The target is hydroxymethylpyrimidine/phosphomethylpyrimidine kinase from Furfurilactobacillus, an enzyme of thiamine biosynthesis.

Target sequence: MGNRYLQADLNTFSVKRVYGVTVLTSIFSDGEMSSKDGIVLSATSVDRQFGSILNGLHISSCKVGYLPNLDLITAVEQACRNQSVGPVVLDPILFDETGSPILDDTAFSKYVTDLIPLANVITPTIEEAEKIVGFEITSDDDVIHAANELRGIGVQNVLIKGSNEHQGRDNIRDYVLLEDGDDFWLTDKHAPFPQPSGKDDALSACITAELANGQKTENAIRTAKEFITDATRNVLQVGDSIESINFWS

The site spans the target strands containing Y19 to S29 and S60 to V64, with neighbouring loops and helices, including the helix bearing R48 to G56. The binder is a 66-residue minibinder that meets it mainly through a long first strand and a helix.

Starting binder: GKRYSPRSFAMFFISDDGQAMIVTFDFDIDSDDPSDEDIEDAATDAAIAQIRQAIDDYRRWRRRRR

Every structure and outcome here is a computed prediction, not a laboratory measurement. Each mutant is made from the best design so far and compared with it. Changes always refer to binder residues.

## Mutant 1: F12Q, I51L, Y58T

Q: Binder F12, on the strand, touches target L6, D9, F13, T22 and K63. On the helix, I51 touches target V21, Q49, S52 and I53, and Y58 touches target Y19 and L57. With F12Q, I51L and Y58T, is the binder predicted to hold more tightly?

A: No, about as tightly, so the starting design stays. Q12 loses side-chain packing with target L6 and K63 but keeps its backbone hydrogen bond to K63. L51 loses target V21, and T58 loses target Y19. Preserved strand pairing may explain the tolerance.

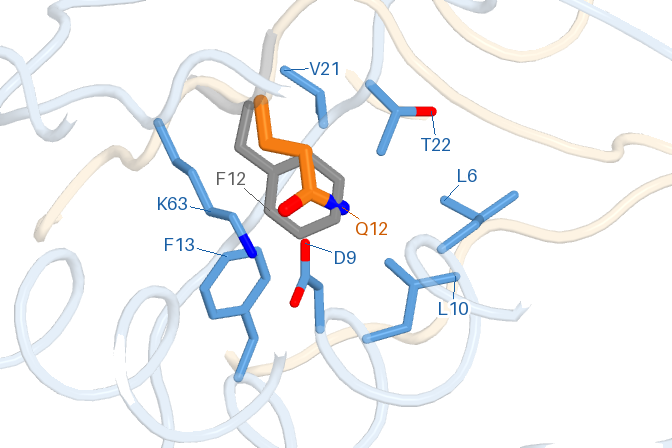
F12Q near target D9, F13, T22 and K63, with the old side chain gray, the new one orange and target residues blue. Dashes in these pictures mark polar contacts in a single prediction; some don't hold up in repeat predictions, and the text doesn't count them.

## Mutant 2: I48V

Q: Binder I48, on the helix, rests against target R48 and Q49. Which way does I48V shift predicted affinity?

A: Neither way, and the change is not kept. Valine reaches the same residues, so isoleucine's extra carbon seems dispensable.

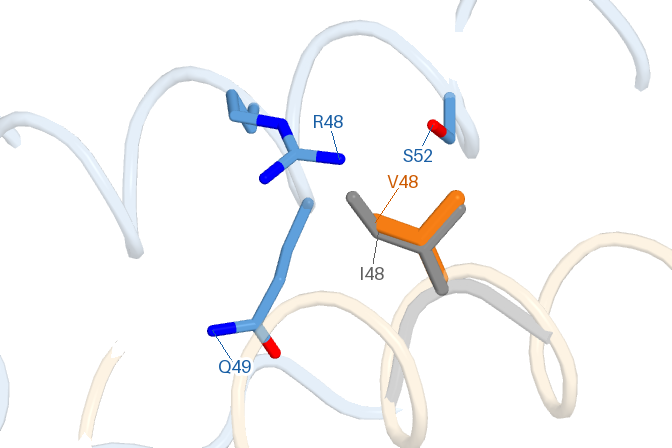
I48V beside target R48, Q49 and S52.

## Mutant 3: E40V

Q: Binder E40, early in the helix, hydrogen-bonds to the side chain and backbone of target S42. Do you expect E40V to improve, impair or maintain binding?

A: It is predicted to maintain binding, and is set aside. Valine gives up those bonds and leans on target L41. Either the new hydrophobic contact compensates, or the bonds contribute little.

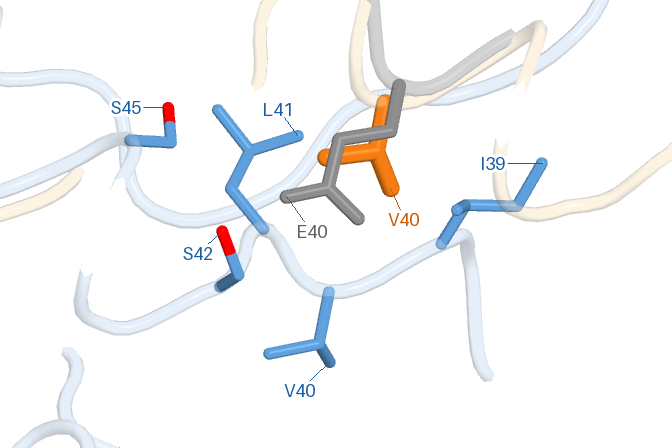
E40V with target L41, S42 and S45.

## Mutant 4: I14W, I51S, A54W

Q: Binder I14 pairs its backbone with target S60 and S61 and nestles against target F13, V18, T208 and A212. On the helix, I51 lies against target V21, Q49, S52 and I53, and A54 against target Y19. Would I14W, I51S and A54W make a poorer binder?

A: Yes, a poorer one in the prediction, so they are dropped. W14 now pairs with target Y19 and touches L57 and I59. S51 only grazes the target, while W54 adds target V21. Tryptophan may not fit the original recess, but the lost packing at 51 or the bulk at 54 could also matter.

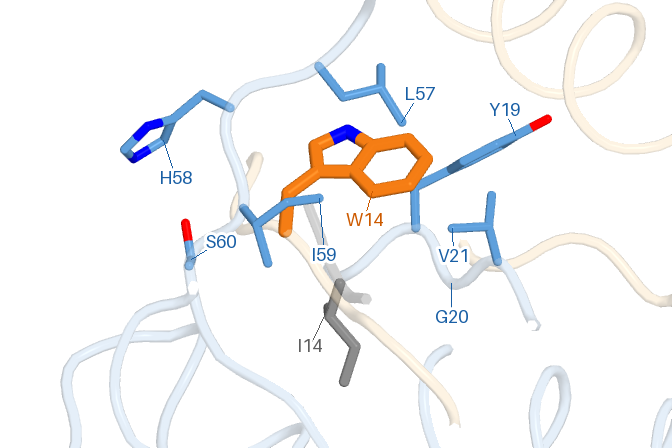
I14W with target Y19, L57 and I59.

## Mutant 5: R7E

Q: Binder R7, on the strand, contacts target S26, I27 and F28 and hydrogen-bonds to target N3 and S35. Does R7E strengthen or weaken the modelled complex?

A: It does neither, and is not kept. E7 loses target N3 and S35 but retains the other packing and the backbone bond to S26. Pairing appears more important here than charge.

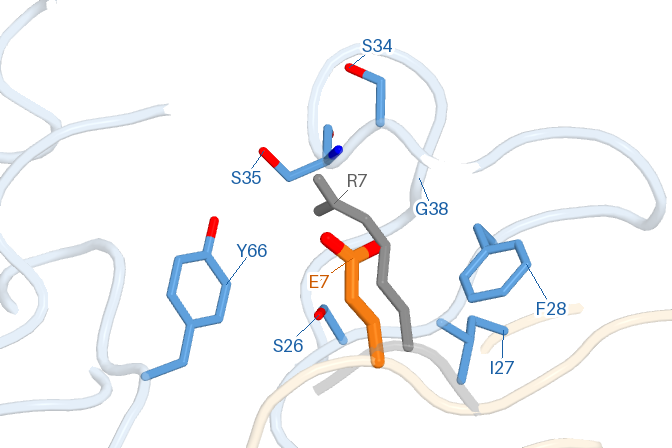
R7E near target S26, I27, F28 and S35.

## Mutant 6: G18A

Q: Binder G18, in the loop after the strand, only brushes target R17, V18 and Y19. Is the G18A mutant predicted to bind more tightly?

A: No, about as tightly, so glycine stays. A18 pairs with target R17 and touches Y19, while binder F9 and A10 lose backbone bonds. These gains and losses may cancel.

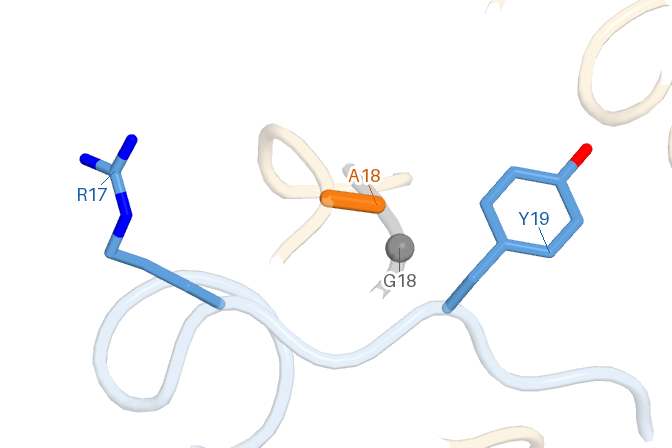
G18A beside target R17 and Y19.

## Mutant 7: S5E, F25Y, I51L

Q: Binder S5 pairs with target F28, loop residue F25 touches target L24, and I51 meets target V21, Q49, S52 and I53. Predict how S5E, F25Y and I51L shift affinity.

A: Downward; affinity likely drops, and none is kept. E5 sits near the like-charged target D30, Y25 gains a hydrogen bond to target T22's backbone, and L51 loses target S52. Binder S8 also loses hydrogen bonds. Charge repulsion is plausible, especially as I51L was tolerated in mutant 1, but no change is isolated.

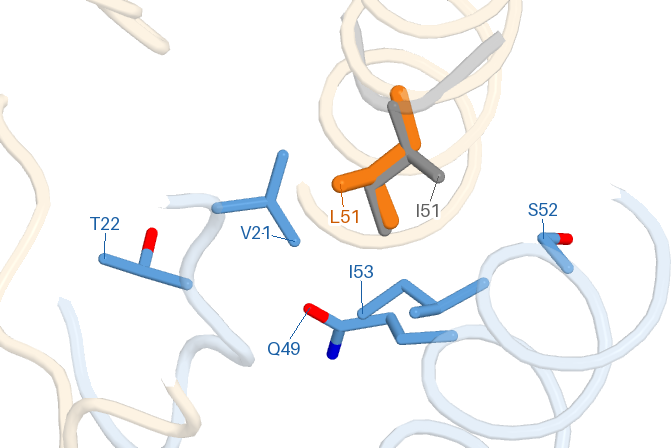
I51L among target V21, Q49, S52 and I53.

## Mutant 8: F12Y

Q: Binder F12 pairs with target K63 and lies against target L6, D9, F13 and T22. Estimate whether F12Y improves, impairs or maintains binding.

A: It likely maintains binding, and F12 stays. Y12 makes only faint contacts, including with target V21, T22 and K63. The contacts do not explain why this loss costs so little.

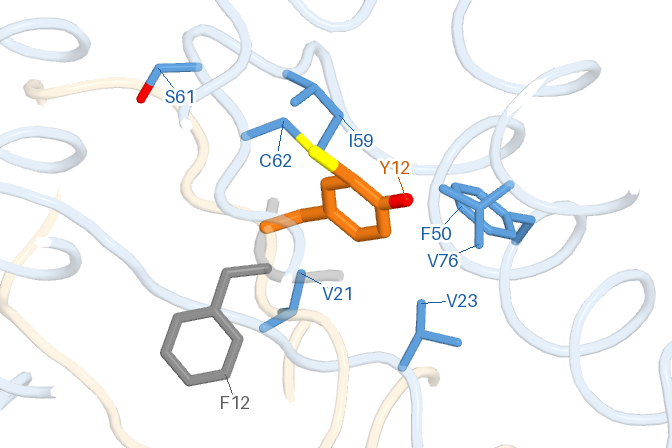
F12Y with target V21, F50, S61 and C62.

## Mutant 9: F9A, Q19F, I48G

Q: Binder F9 pairs with target Y66 and packs against target Y5, L6 and D9. Loop residue Q19 grazes target V18 and Y19, and I48 meets target R48 and Q49. Suppose F9A, Q19F and I48G were present. Would predicted binding be poorer?

A: Yes, poorer, so they are dropped. A9 touches target T22 and L24 instead, F19 only skims target R17, and G48 has no lasting contact. Lost hydrophobic surface could be responsible, as could glycine's tendency to loosen helices.

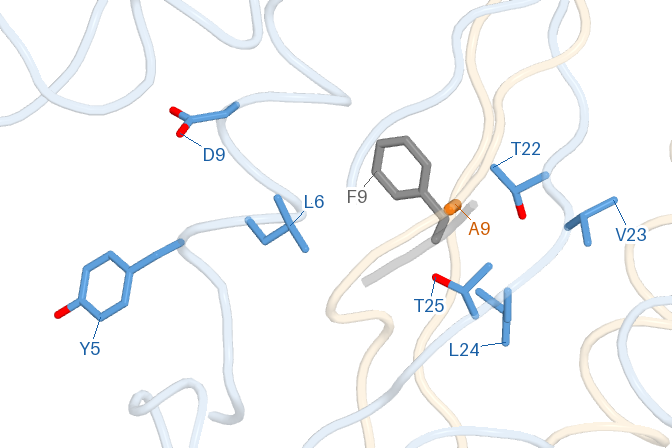
F9A near target Y5, L6, D9, T22 and L24.

## Mutant 10: F13L

Q: Binder F13 pairs with target V21 and points into a hydrophobic pocket of target V23, F50, I53, I59, C62 and V85. Does F13L strengthen or weaken the predicted complex?

A: It strengthens it, and becomes the best design so far. L13 keeps the backbone bond and target F50, I53, I59 and C62, but no longer reaches V23 or V85. The smaller, more flexible side chain may fit with less crowding.

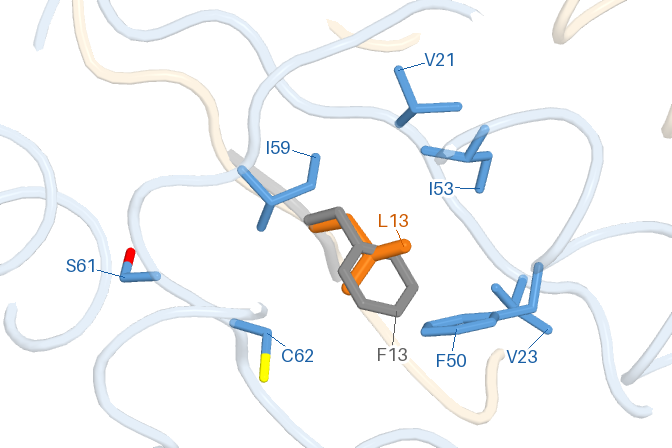
F13L among target F50, I53, I59 and C62.

## Mutant 11: S8P, F12L, I14V

Q: On the F13L design, binder S8 hydrogen-bonds to target T25 and S26, F12 pairs with target K63, and I14 with target S60 and S61. Are S8P, F12L and I14V expected to tighten binding?

A: No, predicted binding is looser, and they are dropped. P8 loses those bonds and touches target T22. L12 takes the pocket that binder L13 occupied, and V14 pairs with target Y19, suggesting the strand has slipped by one residue. Proline lacks the backbone NH used in pairing, making it a suspect, though the other changes may contribute.

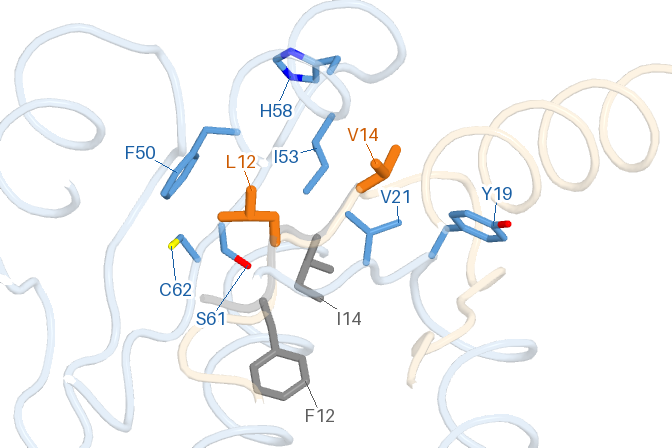
F12L and I14V with target Y19, V21, F50, I53 and C62.

## Mutant 12: R59K

Q: Binder R59, late in the helix, now only grazes target N55 and G56. In which direction does R59K move predicted affinity?

A: Neither, so arginine stays. K59 rests on target G56. One long, positive side chain seems as good as another at this edge.

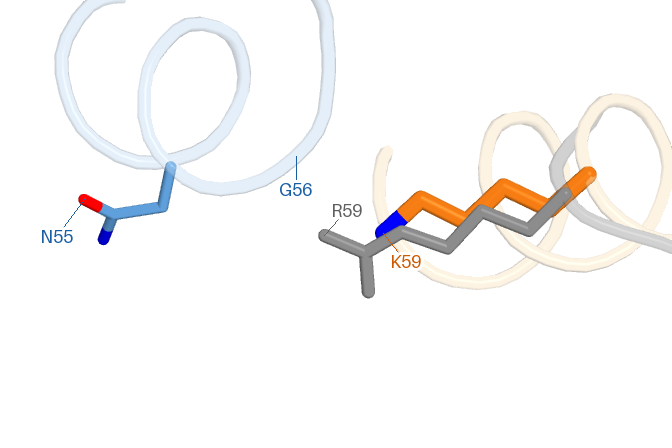
R59K beside target N55 and G56.

## Mutant 13: S15A, D16P, V23A

Q: Binder S15 ends the strand, pairing with target Y19, touching L57 and hydrogen-bonding to H58. In the following loop, D16 contacts target S60, while V23 has no stable target contact. Do S15A, D16P and V23A improve, impair or maintain predicted binding?

A: They likely improve it, and all join F13L in the best design so far. A15 keeps target Y19 and L57, P16 rests on target S60 without the former hydrogen bond, and A23 still makes no stable contact. Proline may stiffen the strand's exit, but the contacts show no clear cause, and credit cannot be divided.

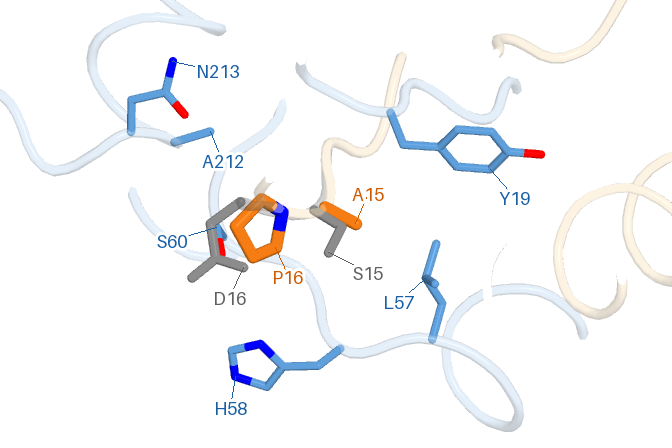
S15A and D16P near target Y19, L57, H58 and S60.

## Mutant 14: I48L

Q: Binder I48 still meets target R48 and Q49. Would I48L make this a poorer binder in the prediction?

A: No, about as good as before, and it is not kept. Leucine touches the same residues, although binder D45 loses its salt bridge to target R48. As with valine, exact shape seems unimportant here.

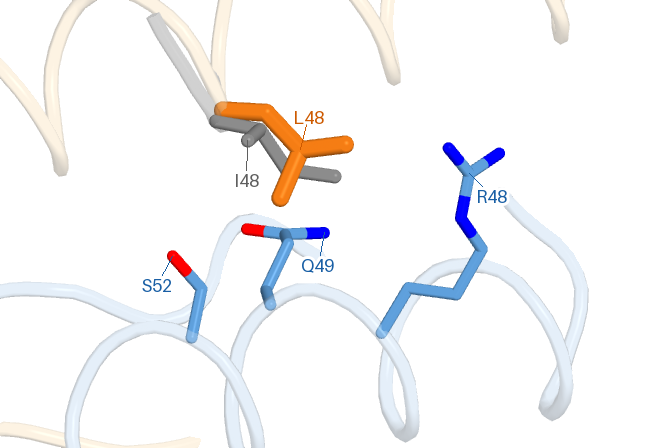
I48L beside target R48, Q49 and S52.

## Mutant 15: I14F

Q: Binder I14 pairs with target S60 and S61 and fits against target F13, V18 and A212. Does I14F strengthen or weaken the modelled complex?

A: It weakens it greatly, and is dropped. The binder shifts: F14 pairs with target Y19, binder F12 pairs with target V21, and binder S8 loses its bonds to target S26. The ring probably cannot fit isoleucine's recess. Tryptophan and valine, each alongside other changes, also moved to target Y19, so the site may need isoleucine's particular shape.

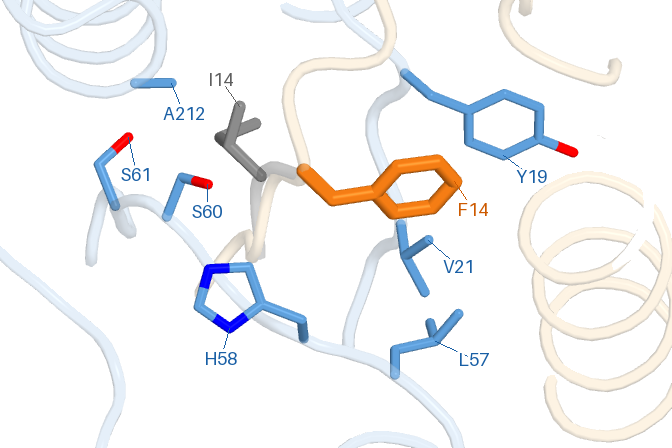
I14F with target Y19, L57, S60, S61 and A212.

## Mutant 16: A10L

Q: Binder A10, in mid-strand, makes backbone hydrogen bonds with target V23, T25 and G65. Is the A10L mutant predicted to bind more tightly?

A: No, less tightly, so alanine stays. L10 gains packing with target V23, T25, V64, L67 and V76 but loses the bond to G65, and binder M11 loses its pairing with target V23. The added bulk may pry the strands apart.

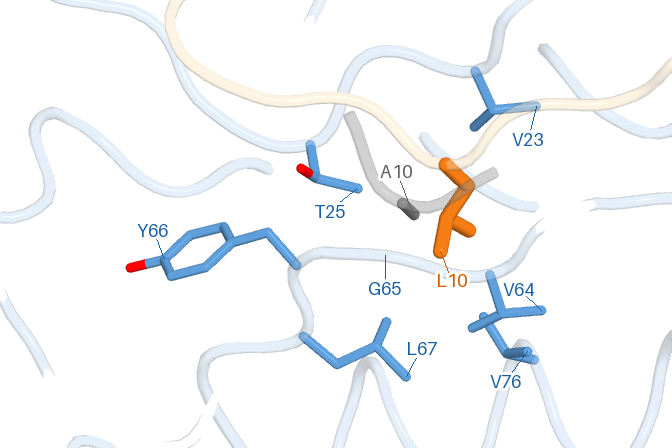
A10L among target V23, T25, V64, L67 and V76.

## Mutant 17: A10M, D17N, R59E

Q: Binder A10 pairs with target V23 and G65, loop residue D17 brushes target R17, V18 and N213, and R59 now hydrogen-bonds to target G56. Predict how A10M, D17N and R59E shift affinity.

A: Downward; affinity likely drops, and none is kept. M10 reaches target V64 and V76 but loses the G65 bond, N17 has no lasting contact, and E59 only grazes target G56. The resemblance to A10L suggests crowding at position 10, though the other changes may share the blame.

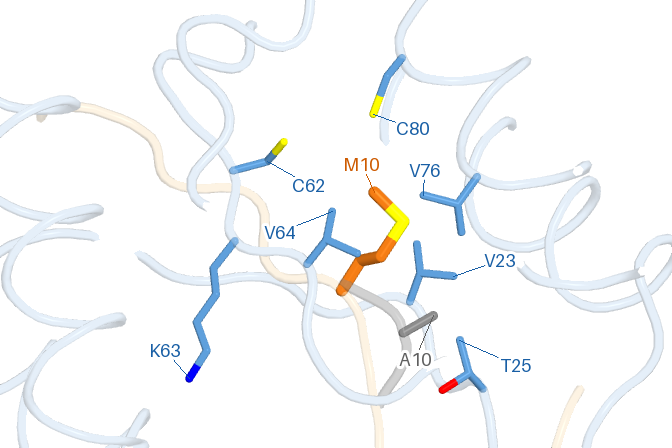
A10M among target V23, V64 and V76.

## What the predictions favor

The best design overall is mutant 13, carrying F13L, S15A, D16P and V23A. Its interface is confidently modelled, and it is predicted to bind far better than the start.

Final binder: GKRYSPRSFAMFLIAPDGQAMIATFDFDIDSDDPSDEDIEDAATDAAIAQIRQAIDDYRRWRRRRR

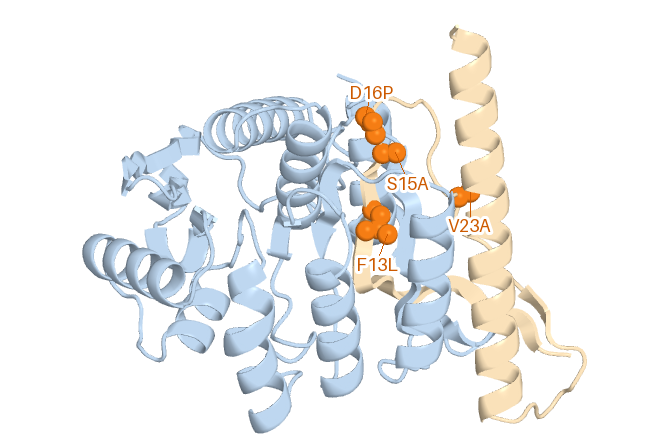
The final complex, with the target pale blue, the binder pale orange and side chains that differ from the start as orange spheres.

The predictions favor a binder strand, residues 3 to 15, that pairs along target Y19 to D30 and, on its other edge, with target S60 to Y66. Fit seems to count for more than added contacts. They favor small alanine at binder position 10, leucine over phenylalanine at 13 in the target's F50, I53, I59 and C62 pocket, and isoleucine at 14. Hydrogen-bonding S8 and hydrophobic F9 and M11 look worth keeping, though none was changed alone. A15, P16 and A23 are supported only as a group.

The binder helix covers target Y19, V21 and R48 to L57, with medium-sized aliphatic residues serving at 48 and 51. Binder positions 7, 12, 18, 40 and 59 each tolerate a single change without predicted gain.

The clearest things to avoid are an aromatic ring at binder position 14 and bulk at 10. With less certainty, the predictions also disfavor proline within the paired strand, an acid near target D30, and stripping the side chains from binder positions 9, 48 or 51.